Antibody Fv against a Planctomycetota CutA protein: going through the interface mutation by mutation

The target is CutA, the divalent-cation tolerance protein, from Planctomycetota; the sequence below may be only one domain of it. The binder is an antibody Fv with a heavy and a light chain, each numbered sequentially.

Target sequence: MSDSPHVDTESEVVLVLSTFSDLATAETCAKHLVEHSNAACVQIDGPIRSVYQWKGDIQTDEEFRLLVKTSPESLDECVTALKQHHPYELPEIVVLHAHASAAYASWVTEQTSGRK

Starting binder, heavy then light: VH: EVQLQQSGAELVRAGSSVKMSCKASGYTYSNQYINWVKQRPGQGLEWIGYIRTSNDETKYNEKFKGKTTLTVDKSSSTAYMQLRSLTSEDSAVYFCARTLPSPIIGALGYWGQGTTLTVSS VL: DIQMTQTTSSLSASLGDRVTISCRASQDIYSHLNWYQQKPDGTVKLLIYYASSLFSGVPSRFSGSGSGTDYSLTISNLEQEDIATYFCQQDYGSTDTFGGGTKLEIK

The predicted pose of the binder on its target:
Amino acid sequence: MSDSPHVDTESEVVLVLSTFSDLATAETCAKHLVEHSNAACVQIDGPIRSVYQWKGDIQTDEEFRLLVKTSPESLDECVTALKQHHPYELPEIVVLHAHASAAYASWVTEQTSGRK
Amino acid sequence: EVQLQQSGAELVRAGSSVKMSCKASGYTYSNQYINWVKQRPGQGLEWIGYIRTSNDETKYNEKFKGKTTLTVDKSSSTAYMQLRSLTSEDSAVYFCARTLPSPIIGALGYWGQGTTLTVSS
Amino acid sequence: DIQMTQTTSSLSASLGDRVTISCRASQDIYSHLNWYQQKPDGTVKLLIYYASSLFSGVPSRFSGSGSGTDYSLTISNLEQEDIATYFCQQDYGSTDTFGGGTKLEIK
Repeated sequence: MSDSPHVDTESEVVLVLSTFSDLATAETCAKHLVEHSNAACVQIDGPIRSVYQWKGDIQTDEEFRLLVKTSPESLDECVTALKQHHPYELPEIVVLHAHASAAYASWVTEQTSGRK
Repeated sequence: EVQLQQSGAELVRAGSSVKMSCKASGYTYSNQYINWVKQRPGQGLEWIGYIRTSNDETKYNEKFKGKTTLTVDKSSSTAYMQLRSLTSEDSAVYFCARTLPSPIIGALGYWGQGTTLTVSS
Repeated sequence: DIQMTQTTSSLSASLGDRVTISCRASQDIYSHLNWYQQKPDGTVKLLIYYASSLFSGVPSRFSGSGSGTDYSLTISNLEQEDIATYFCQQDYGSTDTFGGGTKLEIK
């Protein structure tokens, strides 16, 4: 009875959230991040409704969300690449550190290690 | 490269109306804010308003409500500004300018060359 | 409306000088402050946005600073091509407003 399922607190992945004004630019950025091993996987969600205050008014936009899965070791290079391929000035870049299943975290590290 | 090309100089009579254009090129971002700015001779800059190309939403400086109408033709990527009931106070250079692509920033990143309007009596 | 004040309407300086142009807002604008250059031929270009961010293609001798109600544009190592009028502008409120401008001349 020594084995139990758990999420290992030392099996870390990093999630990076960003939003784009259209699907085509979101897809181009996502492909770049994966092709250059900045991310193991990028999920694109949308369309979403973004509601915010801008110039004194409430604005509503249709956007597309990227959820980028990368390793702690690759985070800085990933963010640099994301900024480079983002059409916005001052884009949303929000970083979440998460624990993941050991096999999944190992796969993310492998895909972003640069040993390919 | 983003470019805004404005229509040529206008000489019009007081009391009439004028419509000037601003054509955007070199950019594919669909959600744009096209702003208009007035500058009388030897004076500063005055914001007139904007039109949002994705949904035709307009916002006007209160001073220019009733004087101006902003429209856009998406098929030609051309924004228009109509001024009505012209007086000598409307003689100015009018710029169009596009807001930077950002939900946070409202800076006018790209400017047209200006259209000179002269209103005669 | 938020009033933008540039108390210095014209300024003379020598080539190579460091020049600072001031702008004051009538209320806090939370760094929503932009700087524009208008050349003598009438062309207008963005220099600085969000108080201190340098716009693409603008020489690094231009910098912006400030917060709250008080903002500044600094030009280091002044060059002949910097002859222009400089405007601040706020984009925080419902109505964009510009300062009155500061005309820079080189003596």

The site combines strand residues (T19, S50, Y52, W54, D57, Q59, T60, D61, E63) with loop residues (S21, D22, K55, G56, P87, Y88, E89, L90). It offers aromatic surface at W54 and Y52, several acids, and one lysine, K55. In the starting model, heavy Y33, Y50 and T99 packed on W54, heavy R52 paired with D61, heavy K59 with D57, and light D96 with K55. Heavy 100 to 106 ran along Y88, E89 and L90.

Structures and outcomes alike were computed, read from how a structure prediction model rated each interface, and nothing was measured. Each variant was compared with the reference, meaning the best design so far.

1. The first variant carried heavy Y29W and heavy G106M. Owing to these mutations, the complex was predicted to weaken, so the reference stayed as it was. Heavy Y29 had only brushed target S21, while the backbone of heavy G106 hydrogen-bonded to K55. The model gave no trustworthy placement for the variant, so there are no new contacts to read. Methionine's bulk in place of a bare glycine may have been hard to fit beside K55, but the two mutations weren't separated.

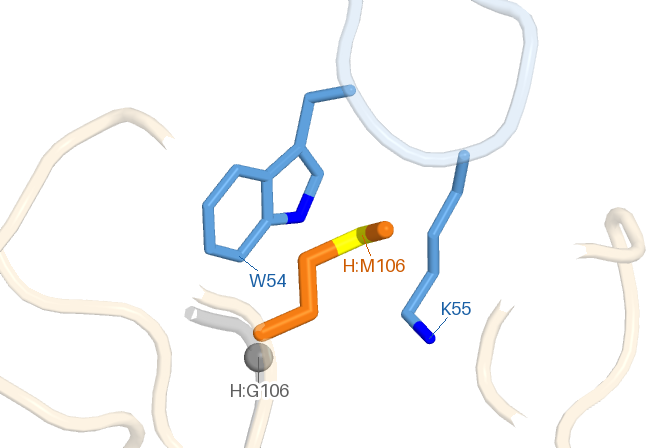
Close-up of heavy G106M, with target W54 and K55 in blue, the old side chain in gray and the new one in orange. Dashes in these pictures mark polar contacts in a single prediction; a bond that most other predictions lack is treated as absent in the text.

2. Let's talk about heavy Y29D and T99R with light Y50V and Y92G. The prediction was that they hurt binding to the target, and the reference was kept. Before the change, heavy T99 packed on W54, light Y50 packed on L90, and light Y92 sat near K55 and G56. Again the variant had no reliable pose. One possible reason is the loss of aromatic surface at the two light-chain tyrosines, though nothing here singles out a culprit.

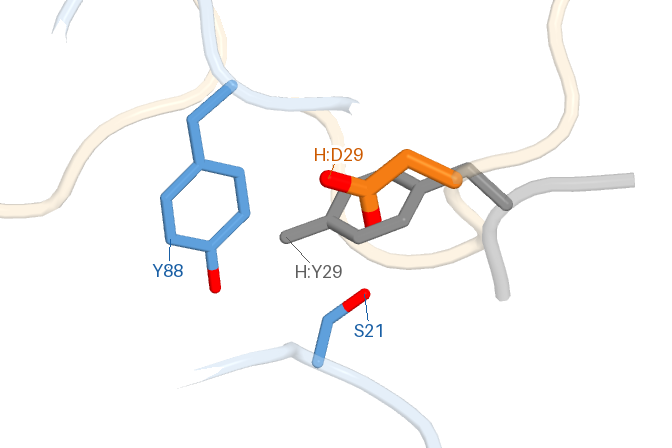
Close-up of heavy Y29D, with target S21 and Y88.

3. Heavy P101N plus light G93V was evaluated next for its effect on binding, and the predicted call was favorable, so this variant became the reference. Heavy N101 kept the backbone-to-backbone hydrogen bond P101 had made with E89, added a second backbone hydrogen bond to E89, and packed on Y88. Light V93 lightly touched K55 and G56, and neighboring light S94 gained a backbone pairing with K55. Against that, heavy K59 and S102 each lost a hydrogen bond, and light Y49 came off E89. The extra contacts at 101 may explain the gain, but the pair was tested together.

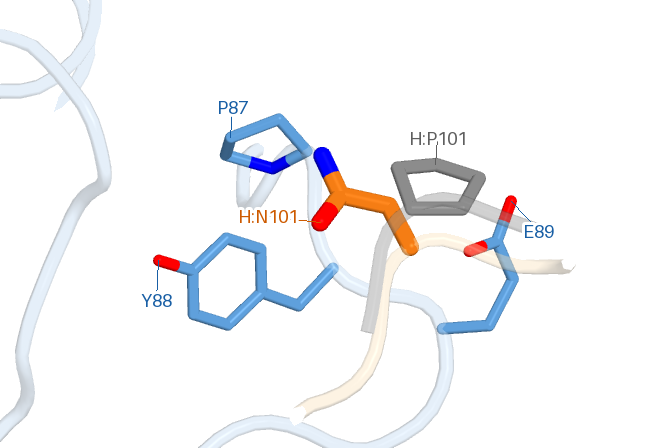
Close-up of heavy P101N, with target P87, Y88 and E89.

4. According to the prediction, heavy L100T with heavy S102G made the binder better at holding the target, and both were carried forward. T100 still packed on E89, as L100 had. G102 gave up a backbone hydrogen bond to W54 and packing on L90, keeping only a light touch on Y88. Meanwhile light Y49 returned to E89, packing on it and hydrogen-bonding to its backbone through the side chain. That recovery may have outweighed the losses at 102.

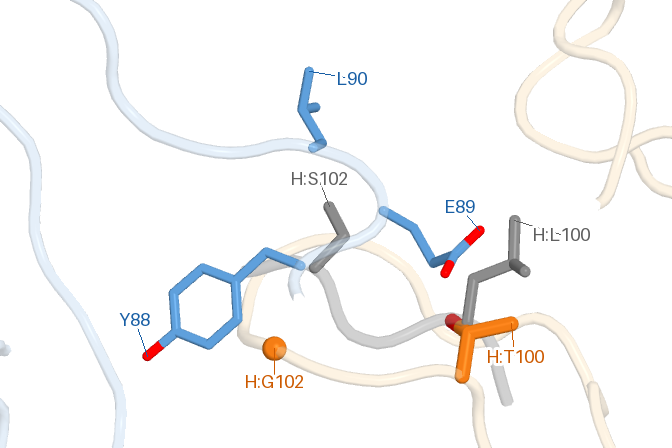
Close-up of heavy S102G and L100T, with target Y88, E89 and L90.

5. The next variant, with heavy N31K, R52K and P103K, should bind the target more tightly than the reference did, by prediction, and it took over as the reference. K31 formed a salt bridge with D61 and a hydrogen bond to target Y52. K52 kept R52's salt bridge with D61 and hydrogen bond to Q59, but lost the one to T60. K103 replaced proline's packing on Y52 and Y88 with a salt bridge to E63, a hydrogen bond to T19 and packing on Y52. Heavy S30 also picked up hydrogen bonds to D22. The likely reason is charge: lysines facing acids.

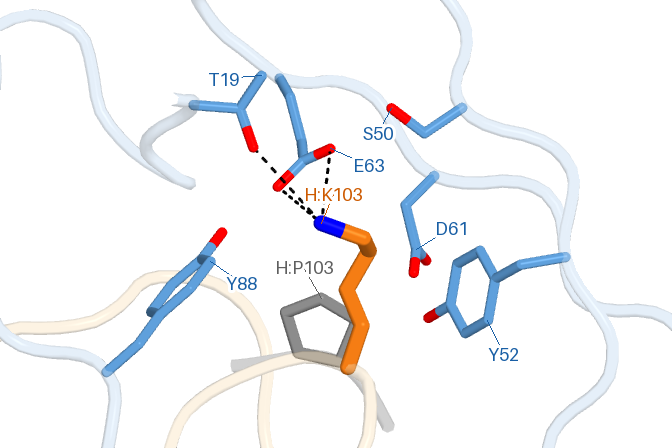
Close-up of heavy P103K, with target T19, S50, Y52, D61, E63 and Y88.

6. Quick pass on heavy T28L, Y29W and K103Y: this set seemed to hurt binding badly in the prediction, so the reference was unchanged. Y103 left T19, Y52 and E63 and packed on L90 and P91 instead. L28 and W29 had no lasting contact with the target, and S30 lost its bonds to D22. Heavy R98 did gain a salt bridge with E89. A plausible factor is that tyrosine has no positive charge to offer E63.

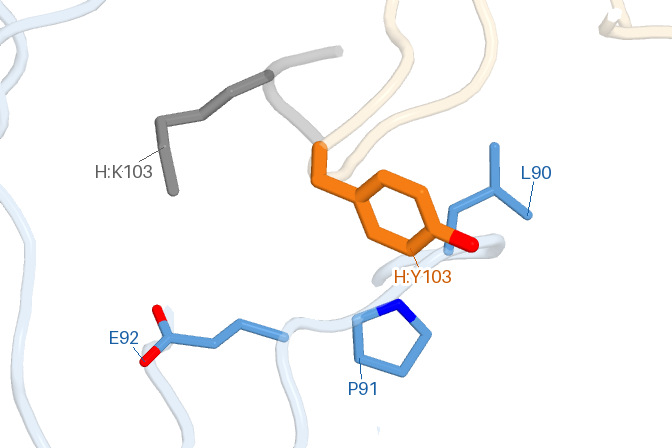
Close-up of heavy K103Y, the old binder laid onto the new pose, with target L90, P91 and E92.

7. Owing to heavy N101Q and light V93G, the complex was predicted to weaken, and neither was kept. In the reference, the N101 side chain hydrogen-bonded to the backbone of P87. Q101 lost that bond, though it still packed on Y88 and held E89 through its backbone. With G93 in place, light S94 lost its backbone pairing with K55. Glutamine is just as polar but longer, so its length may have suited this spot less well.

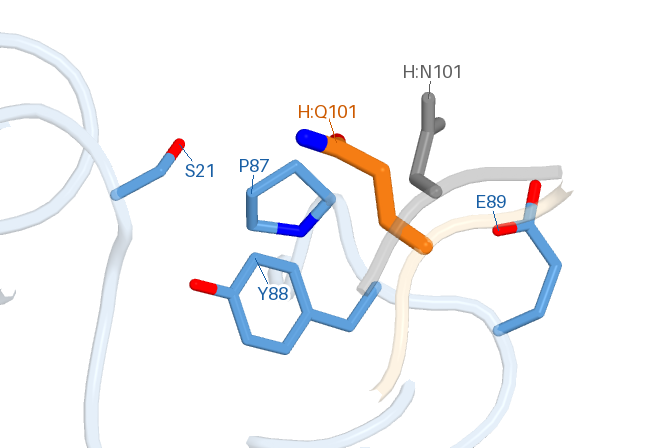
Close-up of heavy N101Q, with target S21, P87, Y88 and E89.

8. Let's talk about heavy K103R and I104L. The prediction was that they hurt binding to the target, so the reference stood. R103 kept its salt bridge with E63 and added one with E92, but its backbone hydrogen bond to W54 disappeared. L104 packed on L90 just as I104 had. Nearby, heavy Y29 came off P87. Positive charge was retained, so charge alone can't explain the drop; arginine's larger size may have disturbed the fit.

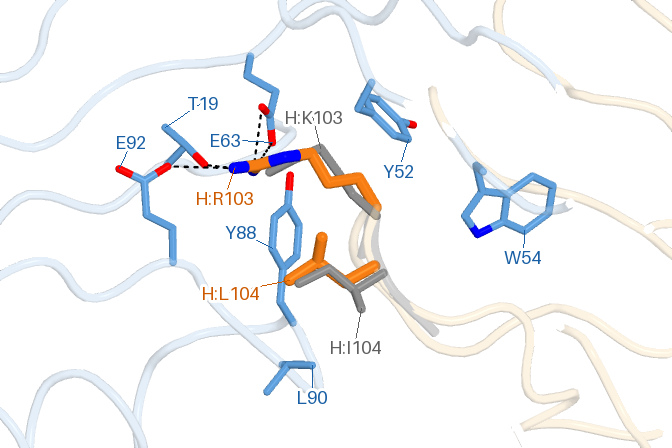
Close-up of heavy K103R and I104L, with target T19, Y52, W54, E63, Y88, L90 and E92.

9. Heavy Y29N, heavy G102E and light Y92W were evaluated together for their effect on binding, and the predicted call was unfavorable; the reference was retained. N29 swapped packing on P87 for a hydrogen bond to S21. E102 reached Y88, E89 and L90, while W92 touched the same residues as Y92. Heavy N101 lost its bonds to P87 and E89. Placing a negative side chain against E89 is a likely problem.

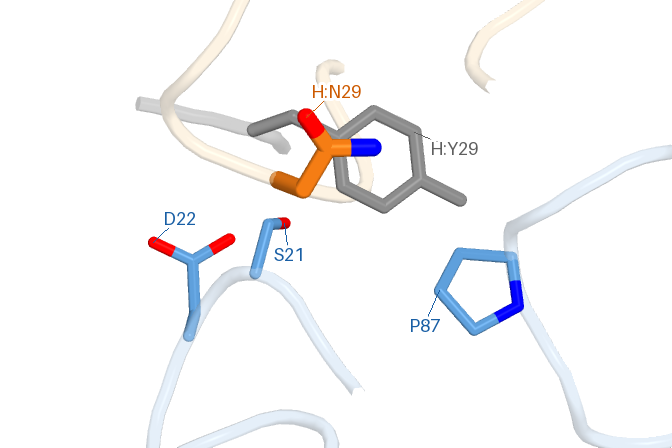
Close-up of heavy Y29N, with target S21, D22 and P87.

10. According to the prediction, heavy K52Y, N101L, G102S and K103R made the binder worse at holding the target, and all four were dropped. Heavy Y52 kept a hydrogen bond to D61 but not the salt bridge. L101 lost the side-chain bond to P87, S102 packed on L90, and R103 paired with both D61 and E63. The S30 bonds to D22 vanished. Leucine's inability to hydrogen-bond through its side chain may have contributed.

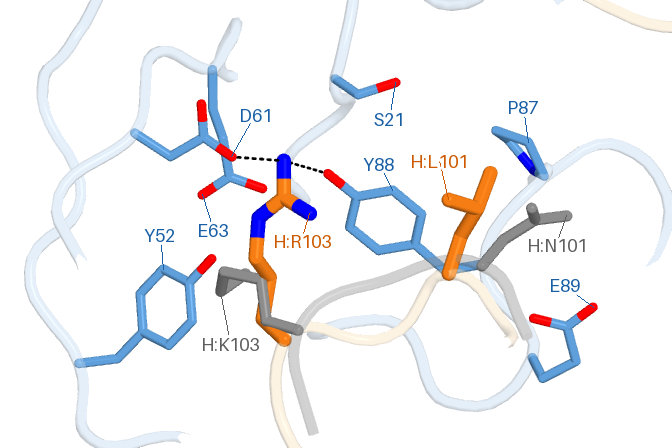
Close-up of heavy K103R and N101L, with target S21, Y52, D61, E63, P87, Y88 and E89.

11. The variant with heavy S30G and G106R should bind the target less tightly than the reference, by prediction, so the reference held. G30 lost both hydrogen bonds to D22. R106 packed on W54 and formed a salt bridge with D61, but K31 lost its own salt bridge there, and T99 came off W54. The new arginine may simply have replaced one charge pair with another.

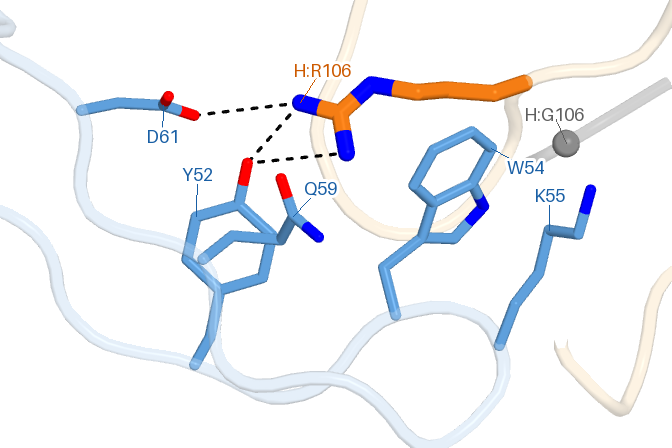
Close-up of heavy G106R, with target Y52, W54, K55, Q59 and D61.

12. Quick pass on heavy E57Q and G102V: together they seemed to hurt binding severely in the prediction, and the reference remained. Q57 grazed Q59 just as E57 had. V102 gained packing on E89 and L90 plus a backbone hydrogen bond to E89. S30 lost its bonds to D22, and K103 lost T19. Those losses are modest, and the contacts don't really account for so large a drop.

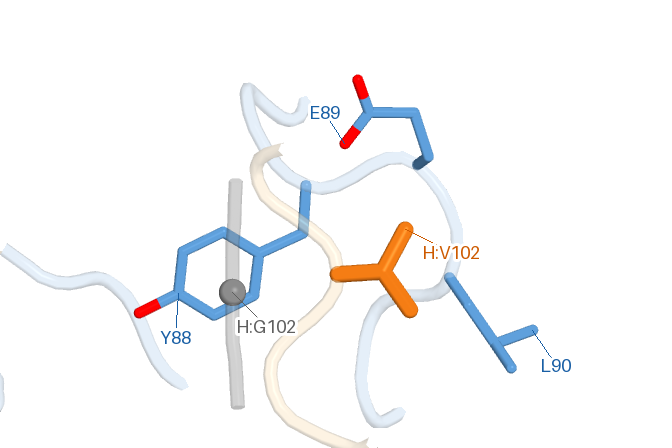
Close-up of heavy G102V, with target Y88, E89 and L90.

13. Owing to heavy Y29D, Y50L, T100L and I105T, the complex was predicted to strengthen, and this variant became the new reference. D29 hydrogen-bonded to S21 and still packed on P87, despite sitting near the like-charged D22. L50 kept the packing on W54, and L100 covered both E89 and L90. T105 traded packing on L90 for a backbone hydrogen bond to W54. Elsewhere, heavy Y27 engaged P87 and heavy R98 paired with E89, while K31, K52 and N101 each lost a hydrogen bond. The new charge pair at E89 may have helped, but the four mutations can't be ranked.

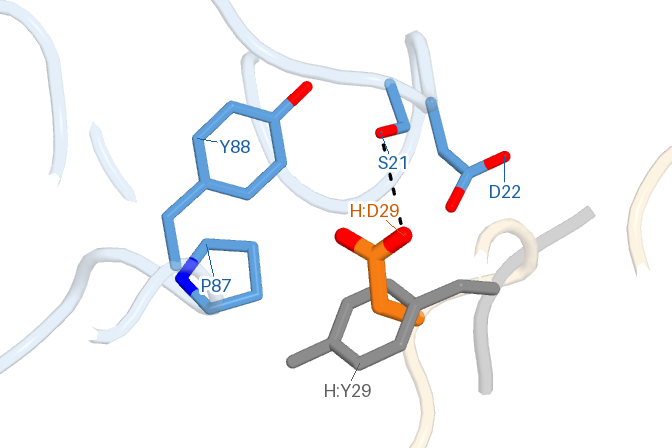
Close-up of heavy Y29D, with target S21, D22, P87 and Y88.

14. Let's talk about heavy K59R, T99Y and T105F. The prediction was that they hurt binding to the target, so they weren't adopted. R59 kept the salt bridge with D57 and added packing on W54, Y99 packed on W54 and K55, and F105 moved onto L90, losing its backbone bond to W54. Heavy L50 came off W54 and Y27 came off P87. Three larger side chains may have crowded out those neighbors.

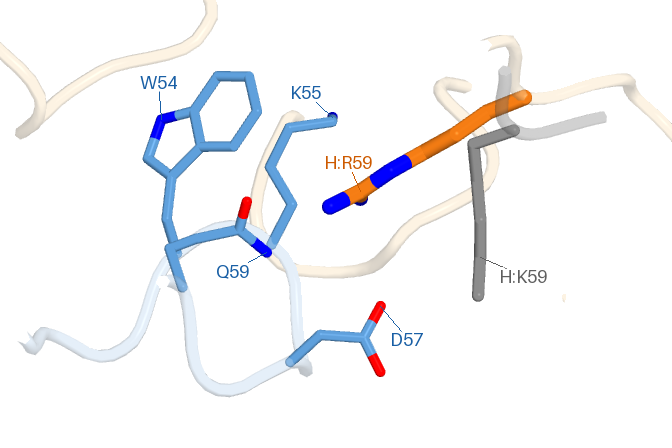
Close-up of heavy K59R, with target W54, K55, D57 and Q59.

The best design overall was therefore the variant from paragraph 13, predicted to be far better than the starting binder.

Final binder, heavy then light: VH: EVQLQQSGAELVRAGSSVKMSCKASGYTDSKQYINWVKQRPGQGLEWIGLIKTSNDETKYNEKFKGKTTLTVDKSSSTAYMQLRSLTSEDSAVYFCARTLNGKITGALGYWGQGTTLTVSS VL: DIQMTQTTSSLSASLGDRVTISCRASQDIYSHLNWYQQKPDGTVKLLIYYASSLFSGVPSRFSGSGSGTDYSLTISNLEQEDIATYFCQQDYVSTDTFGGGTKLEIK

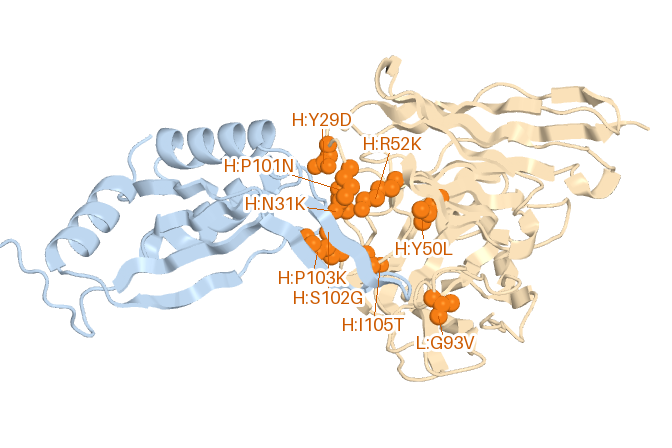
The whole final complex, target in pale blue and binder in pale orange, with the side chains that differ from the start as orange spheres.

So what does this target want? The predictions favor positive side chains facing its acids: heavy K31 and K52 at D61, K59 at D57, K103 at E63 and R98 at E89. Lysine looks the safer choice at 103, since both variants with arginine there lost ground, though always alongside other mutations.

Around W54, keep compact packing from heavy Y33, L50 and T99. Arginine or tyrosine at 99 appeared only in losing sets. At 101, asparagine did better than glutamine or leucine in the combinations tried. At 100, both threonine and leucine appeared in improved designs, so that position seems tolerant.

Keep glycine at heavy 102 and 106: every larger replacement tried from the glycine designs came with a loss, though never tested alone. Keep serine at heavy 30 for D22. Heavy 29 is less settled, because aspartate appeared in both a losing and a winning set. On the light chain, D96 suits K55, and valine at 93 is favored, with less certainty. Above all, avoid adding negative charge beside E89 or bulk where the loops already fit closely.